User: My target is a ferredoxin from Pseudomonadota, and its binding site includes a phenylalanine at the very end of the chain. How does my 80-residue minibinder sit against it?

Target: MITINVTTRDGDRQQIDGQEGSALMEMLRDAGLGVDGTCGGMCSCGSCHVYIASETTLPKPSEDEADMLEGMGSIVEVRPSSRLSCQIILKPELDGLEVEIAPQF

Starting binder: SKFRRLIRRILREPRMRNIIYRNVRLLRRRYGDNPSERQIERASQRIIREIDQYAPDEDPDLIRAAKRFAFLIVVYLRQQ

The predicted pose of the binder on its target:
Amino acid sequence: MITINVTTRDGDRQQIDGQEGSALMEMLRDAGLGVDGTCGGMCSCGSCHVYIASETTLPKPSEDEADMLEGMGSIVEVRPSSRLSCQIILKPELDGLEVEIAPQF
Amino acid sequence: SKFRRLIRRILREPRMRNIIYRNVRLLRRRYGDNPSERQIERASQRIIREIDQYAPDEDPDLIRAAKRFAFLIVVYLRQQ
Repeated sequence: MITINVTTRDGDRQQIDGQEGSALMEMLRDAGLGVDGTCGGMCSCGSCHVYIASETTLPKPSEDEADMLEGMGSIVEVRPSSRLSCQIILKPELDGLEVEIAPQF
Repeated sequence: SKFRRLIRRILREPRMRNIIYRNVRLLRRRYGDNPSERQIERASQRIIREIDQYAPDEDPDLIRAAKRFAFLIVVYLRQQ
């Protein structure tokens, strides 16, 4: 069981639990935290945008994710900490990850 | 930015331009200034299908880019 510390769009903090191997986007969506996953995790819409607020050893974004984030930067705030949560697969080393849910489009 | 330059290149292709603008105008007509992300996604999927059907012979690199970024293109153009 992996615990994720989430700051919602309203600024509220809460913890959610997830299973190893699940995508972070699915946990956020299933917890009702405003992440729709409208493109089904295909890395094509950016609706799963989050800011990673903790020091961690996440894999670098793929070329596809990086390109999507760059395009998103013309429309919404994209930070160095920006990731697409559909691209983050939960592993035990991510226990305690701190995530801020980014504003919607 | 690279994205804005890419959009301009895509919109110089006449069939993709017509497809994209028609779908953005339809989205605005149906939902005004505040379509949901789900409604935007449906418009982007229609654009992808229509490119395959009506614009298959345009620049293949720009076709791939237009299909890859269809959602963001809709979001960007609706703000114009």

Advisor: That residue, target Phe105, forms a largely nonpolar surface with Cys45, Met68, Gly71, Met72 and Ile75, bordered by the acidic Asp64 and Asp67. The binder covers this area with its fourth helix, while its third helix meets target Thr38 and Cys39 and its N-terminus lies near target Glu70 and Ser74. Every structure and binding verdict here is computed rather than measured.

User: With Lys2Asn, is binding to the target tightened or loosened?

Advisor: Seemingly neither, in the prediction. Lysine and asparagine alike only graze target Glu70 from the start of the binder's first helix. Elsewhere, binder Glu41 loses contact with target Cys39 at no evident cost. The starting design remains the incumbent, meaning the best so far and the base for the next substitution.

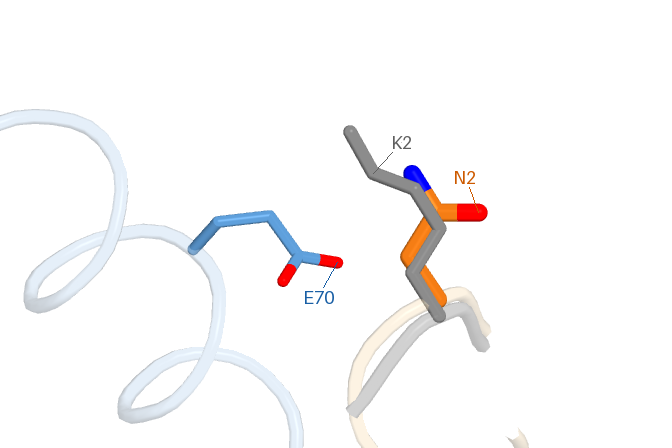
Lys2Asn is shown near target Glu70, with the old side chain in gray, the new one in orange and the target's residues in blue. Only one of the repeated predictions is pictured each time, with dashes for its possible hydrogen bonds; the text goes by what most predictions agree on, which may be fewer bonds.

User: Which better describes the Arg68Lys design: a stronger binder than the incumbent, or a weaker one?

Advisor: Neither; it is predicted to bind about equivalently. On the binder's fourth helix, Arg68 rests against target Asp64 and hydrogen-bonds to its backbone. Lysine instead forms salt bridges with target Asp64 and Asp67, so either positive side chain appears to suit this acidic edge. Arginine stays.

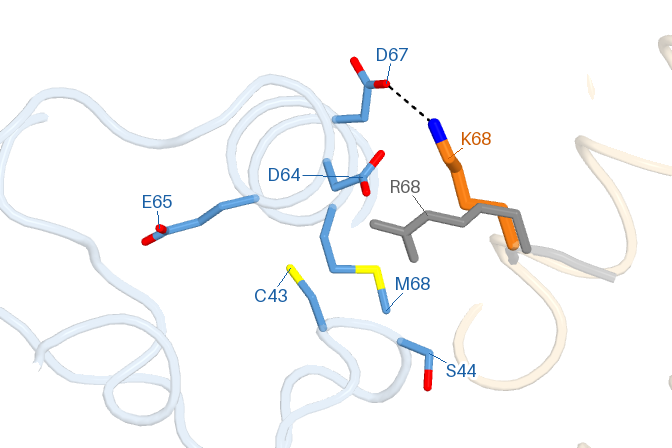
Arg68Lys is shown with target Asp64, Glu65, Asp67 and Met68.

User: How does Phe69Tyr alter the way the binder recognises the target?

Advisor: Predicted recognition is essentially unchanged. Binder Phe69, also on the fourth helix, lies against target Asp67 and Met68. Tyrosine keeps only the Met68 contact, and binder Glu41 comes away from target Cys39. The added hydroxyl brings no apparent benefit and is not carried forward.

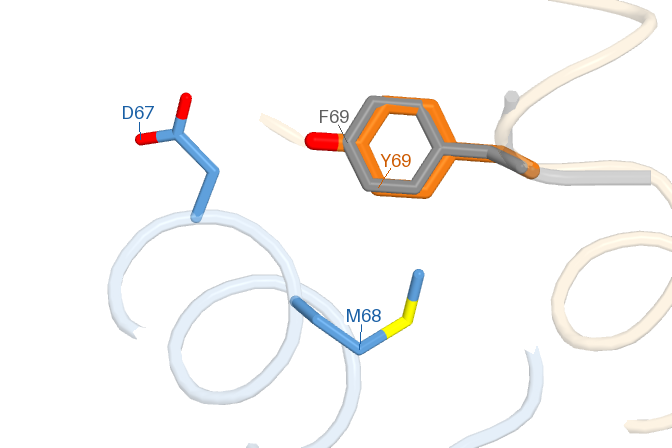
Phe69Tyr is shown beside target Asp67 and Met68.

User: Briefly: Phe69Met and binding?

Advisor: It improves predicted binding, and this design becomes the incumbent. Like tyrosine, methionine keeps target Met68 and gives up target Asp67, so the contacts alone don't explain the gain. A flexible chain may fit against the target's methionine better than either aromatic ring.

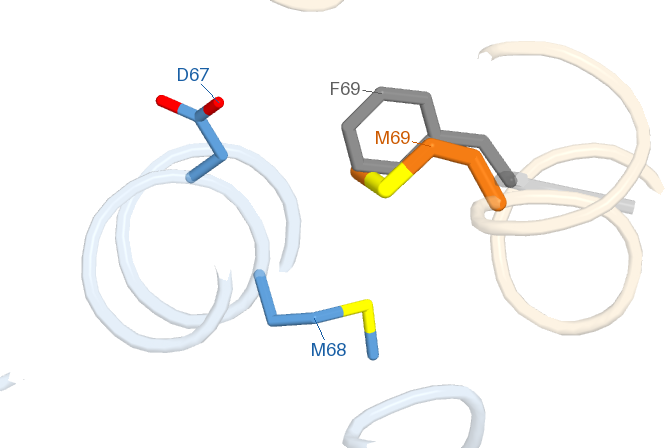
Phe69Met is shown beside target Asp67 and Met68.

User: Does Arg68His tighten or loosen binding?

Advisor: It loosens it greatly, by the look of the prediction. In the incumbent, binder Arg68 leans on target Asp64 and forms a salt bridge with it. The histidine design has no reliable placement, so its contacts are unknown. Histidine is shorter and mostly neutral, which probably makes it a poor partner for that aspartate.

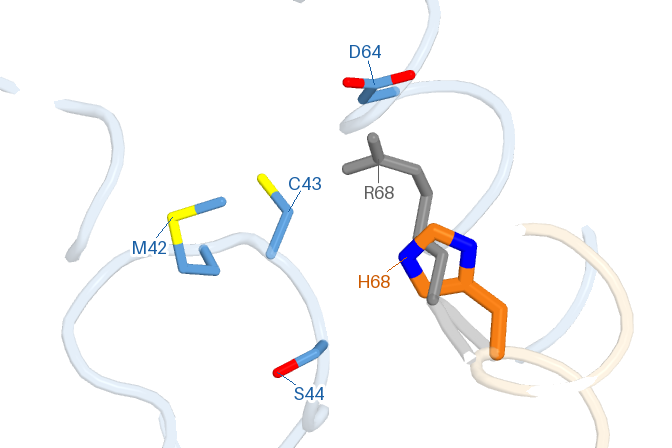
Arg68His is laid onto the incumbent's pose, with target Met42, Cys43, Ser44 and Asp64.

User: Is the Phe71Ile design a stronger binder than the incumbent, or a weaker one?

Advisor: A weaker one, as modelled. From the fourth helix, binder Phe71 touches target Cys45 and Phe105, whereas isoleucine reaches only Phe105. Binder Glu37 also loses its packing and hydrogen bond with target Phe105. Binder Arg68 and Met69 pick up target Asp67, and binder Val75 picks up target Phe105, without making up the difference. The ring's reach seems useful, and it stays.

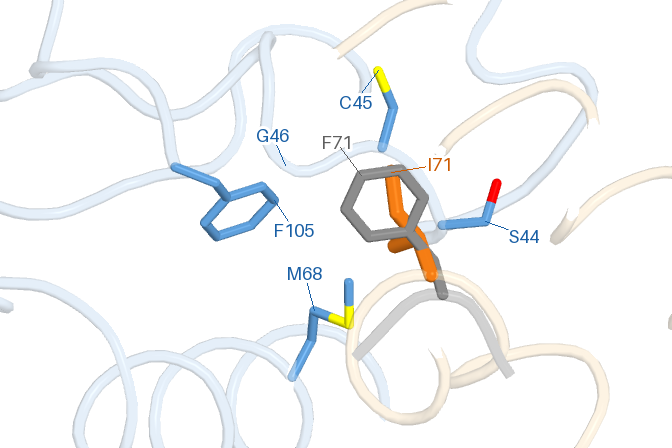
Phe71Ile is shown with target Cys45, Met68 and Phe105.

User: How does Arg68Ile alter recognition?

Advisor: Predicted recognition worsens sharply, and no dependable bound arrangement emerges. Isoleucine is branched and uncharged, so it cannot replace the salt bridge from binder Arg68 to target Asp64. That loss is the likely cause, and the incumbent stands.

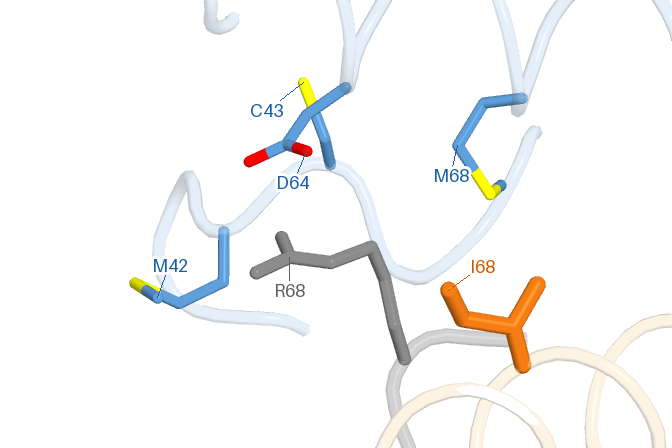
Arg68Ile is laid onto the incumbent's pose, with target Met42, Cys43, Asp64 and Met68.

User: Briefly: Lys2Ile and binding?

Advisor: It impairs predicted binding. In this incumbent, binder Lys2 makes a salt bridge with target Asp67 and a backbone hydrogen bond to target Glu70. Isoleucine loses both and merely brushes Glu70, though binder Val75 gains target Phe105. Since asparagine is tolerated in the starting design, this acidic neighbourhood may prefer a polar residue, but the two backgrounds differ. Lysine stays.

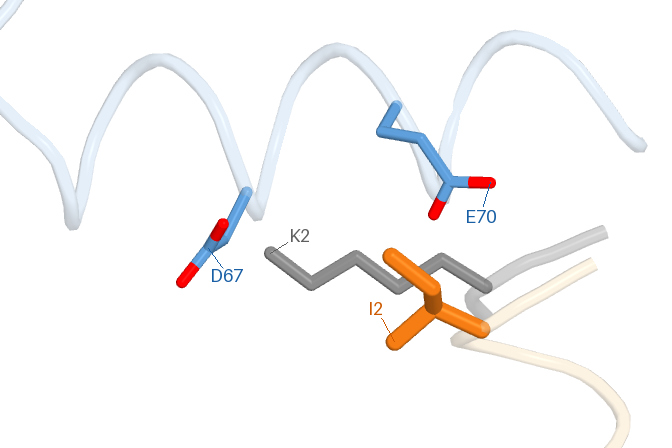
Lys2Ile is shown near target Asp67 and Glu70.

User: With Leu72Met, is binding tightened or loosened?

Advisor: Much loosened, according to the prediction. Binder Leu72 projects from the fourth helix into the middle of the nonpolar surface, among target Met68, Gly71, Met72 and Phe105. With methionine, the binder cannot be placed with confidence. Both side chains are hydrophobic, which suggests that leucine's compact, branched shape matters. Leucine is kept.

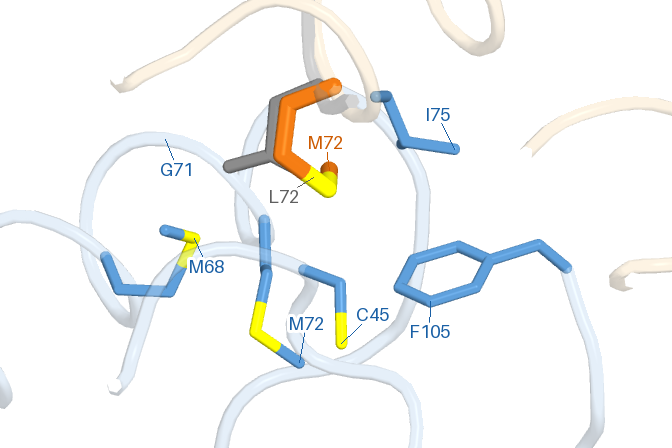
Leu72Met is shown among target Met68, Gly71, Met72, Ile75 and Phe105.

User: Which better describes the Tyr76Leu design: stronger than the incumbent, or weaker?

Advisor: Weaker, in the prediction. Binder Tyr76, late in the fourth helix, lies against target Ser74 and Ile75, while leucine hardly reaches Ile75. New contacts from binder Arg68 and Met69 to target Asp67 don't compensate. The larger ring probably covers this end of the site better, and it is retained.

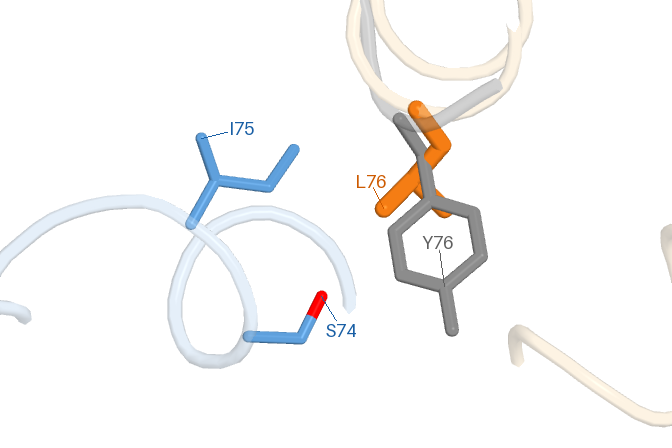
Tyr76Leu is shown beside target Ser74 and Ile75.

User: How does Glu41Tyr alter the way the binder recognises the target?

Advisor: Predicted recognition improves. On the third helix, binder Glu41 touches only target Thr38, whereas tyrosine spans Thr38 and Cys39. Binder Phe3 also gains target Ser74 and binder Val75 gains target Phe105, while binder Glu37 lets go of Phe105. A broad, neutral ring plausibly suits this loop better than a carboxylate. The incumbent now carries Glu41Tyr+Phe69Met.

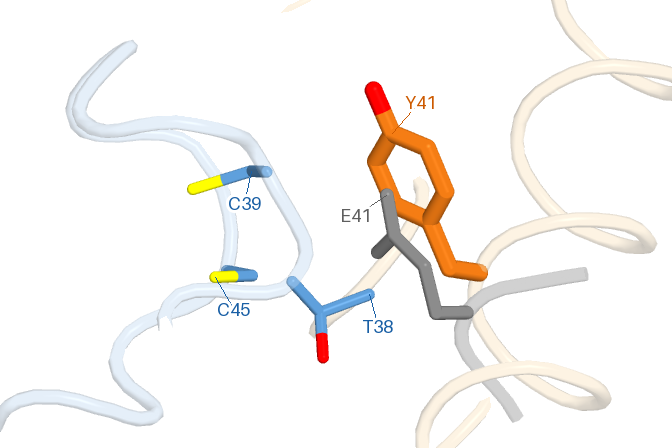
Glu41Tyr is shown with target Thr38, Cys39 and Cys45.

User: Briefly: Leu72His and binding?

Advisor: It severely impairs predicted binding. Binder Leu72 now nestles among target Met68, Gly71, Met72, Ile75 and Phe105, and the histidine design yields no trustworthy complex. A polar ring is probably a poor match for such oily surroundings in both chemistry and shape. The incumbent is unchanged.

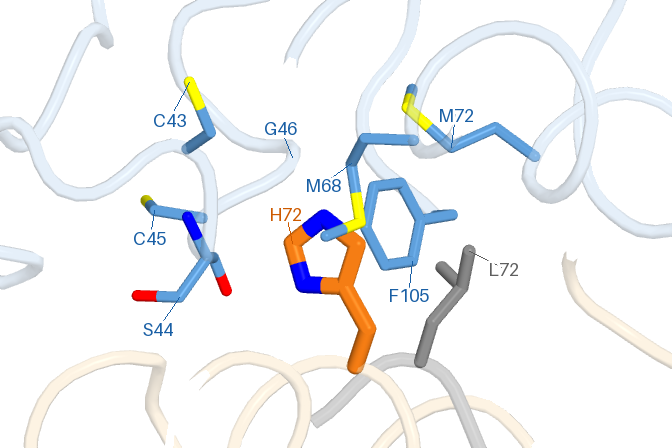
Leu72His is shown with target Cys45, Met68, Met72 and Phe105.

User: With Arg68Met, is binding tightened or loosened?

Advisor: Greatly loosened, as computed. The incumbent's Arg68 forms a salt bridge with target Asp64 and hydrogen-bonds to the backbones of target Cys43 and Asp64. With methionine, the binder's position is uncertain. Methionine is long but uncharged, so its result alongside those of lysine, histidine and isoleucine points to a need for positive charge. Arginine stays.

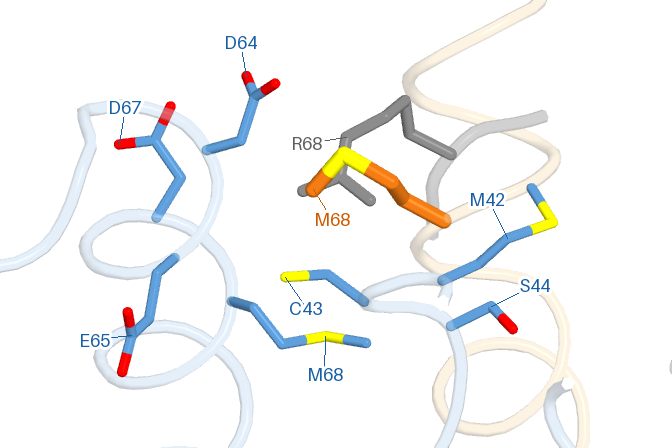
Arg68Met is shown with target Cys43, Ser44, Asp64 and Asp67.

User: Is the Ser1Lys design a stronger binder than the incumbent, or a weaker one?

Advisor: A weaker one, by prediction. Binder Ser1, at the tip of the chain, hydrogen-bonds to target Glu70. Lysine bonds to it through the backbone and forms no salt bridge. Binder Phe3 also loses target Ser74, and binder Leu72 loses target Ile75, so the longer side chain may disturb how the binder sits. Serine is kept.

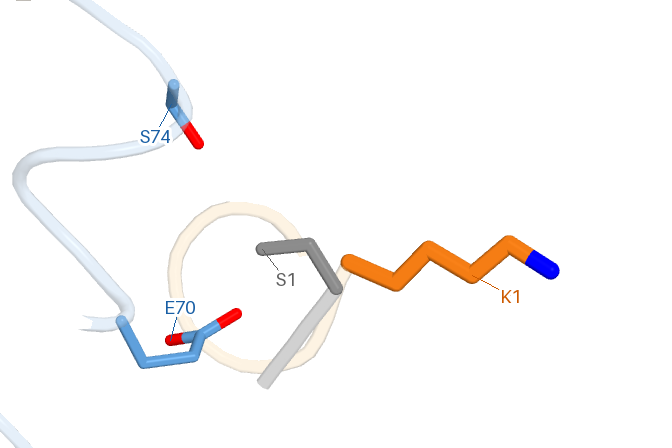
Ser1Lys is shown near target Glu70 and Ser74.

User: What does Met16Leu do to recognition?

Advisor: Modelled recognition is about the same. Position 16 lies on the binder's second helix, where neither side chain makes lasting contact with the target. Binder Leu72 loses target Ile75 here too, so that loss need not be costly by itself. The substitution is not adopted.

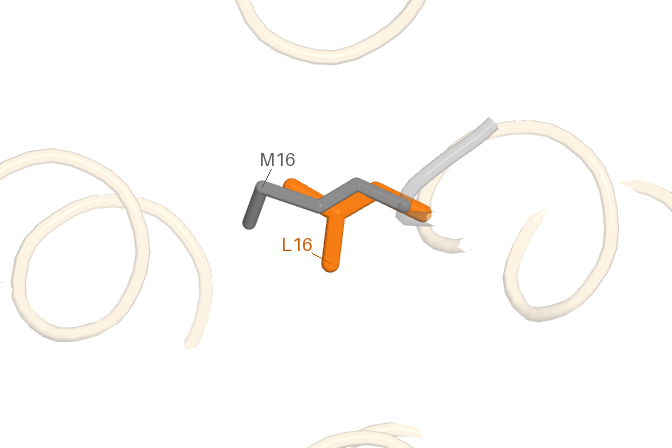
Met16Leu is shown with no target residue close enough to draw.

User: Briefly: Leu72Phe and binding?

Advisor: It impairs predicted binding heavily. The fit of binder Leu72 against target Met68, Gly71, Met72, Ile75 and Phe105 gives way to a complex too uncertain to interpret. Phenylalanine is nonpolar, but its rigid ring may be too bulky for that space. The incumbent stands.

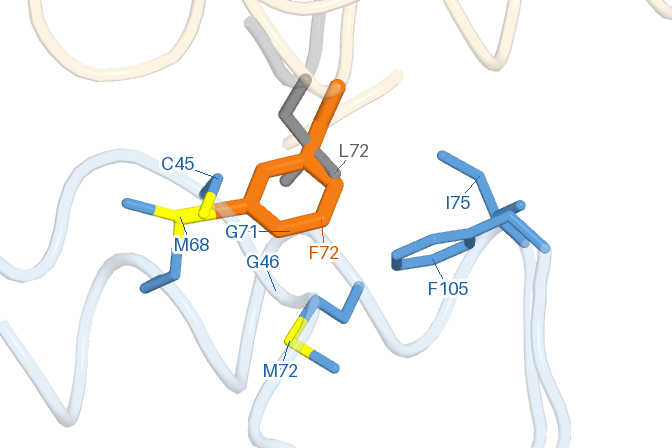
Leu72Phe is shown among target Met68, Gly71, Met72, Ile75 and Phe105.

User: Does Val75Ala tighten or loosen binding?

Advisor: It tightens it, by the look of the prediction. Binder Val75, on the fourth helix, touches target Ile75 and Phe105, and alanine keeps only Ile75. Meanwhile, binder Glu37 settles against target Gln104 and Phe105 and regains its hydrogen bond to the Phe105 backbone. The smaller side chain may leave the target's tail room to meet the third helix. The incumbent becomes Glu41Tyr+Phe69Met+Val75Ala.

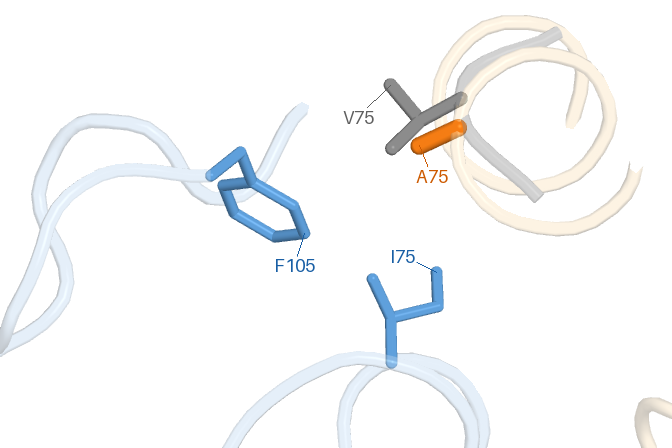
Val75Ala is shown beside target Ile75 and Phe105.

User: Which better describes the Arg30Glu design: a stronger binder or a weaker one?

Advisor: Neither; it is expected to bind much like the incumbent. Neither side chain at this second-helix position engages the target steadily, which probably explains why reversing the charge matters little. Binder Arg68 gains a hydrogen bond to the backbone of target Asp64 with no clear benefit, and the incumbent stays.

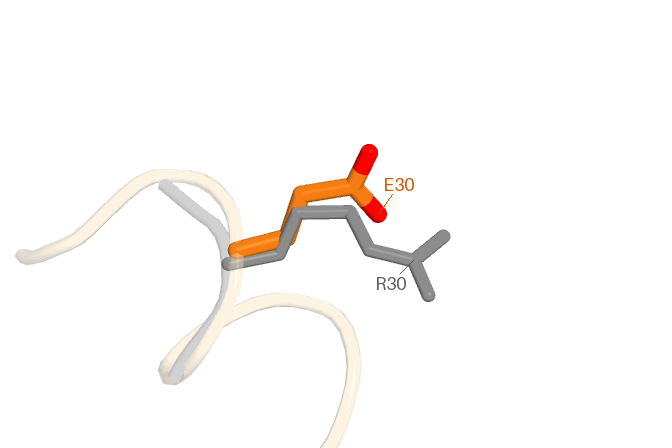
Arg30Glu is shown with no target residue near enough to draw.

User: How does Leu72Phe alter recognition when it is made on the current incumbent?

Advisor: Predicted recognition again worsens greatly. This time the contacts can be read: the ring keeps leucine's partners Met68, Met72, Ile75 and Phe105 on the target and adds Cys45 and Gly46, but loses Gly71. Binder Lys2 also loses its backbone hydrogen bond to target Glu70. The ring may hold the binder off that part of the target helix, so touching more residues need not mean fitting better. Leucine stays.

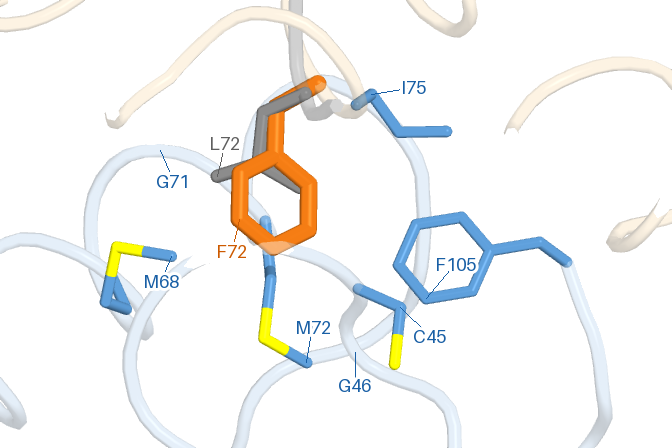
Leu72Phe is shown with target Cys45, Gly46, Met68, Gly71, Met72, Ile75 and Phe105.

User: Which design is best overall?

Advisor: Glu41Tyr+Phe69Met+Val75Ala, which has a confidently modelled interface and is predicted to bind far better than the starting design.

Its sequence: SKFRRLIRRILREPRMRNIIYRNVRLLRRRYGDNPSERQIYRASQRIIREIDQYAPDEDPDLIRAAKRMAFLIVAYLRQQ

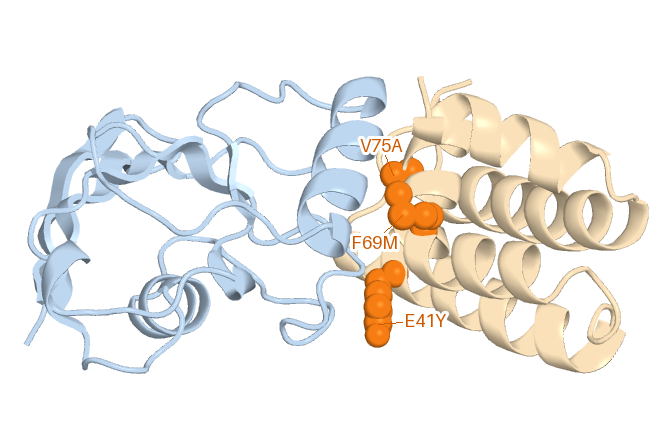
The whole complex is shown with the target in pale blue, the binder in pale orange and the side chains of Glu41Tyr+Phe69Met+Val75Ala as orange spheres.

User: What does this target want from a binder?

Advisor: The predictions favor a closely fitted hydrophobic helix with a positive charge at its edge. Binder positions 72 and 68 are the most sensitive of those tried. Position 72 wants leucine against target Met68, Gly71, Met72, Ile75 and Phe105, and position 68 wants arginine or lysine facing target Asp64.

Around them, the favored binder has aromatic rings where reach helps: Phe71 across target Cys45 and Phe105, Tyr76 on target Ser74 and Ile75, and Tyr41 on target Thr38 and Cys39. It has a flexible methionine at 69 and a small alanine at 75, with its Glu37 meeting the target's tail. Its Ser1 and Lys2 supply polar contacts to target Glu70 and, for the lysine, Asp67.

The predictions argue against uncharged residues at binder position 68, longer, bulkier or polar ones at 72, smaller aliphatic ones at 71 and 76, lysine at 1 and isoleucine at 2. The substitutions at 16 and 30, which make no steady contact with the target, change little.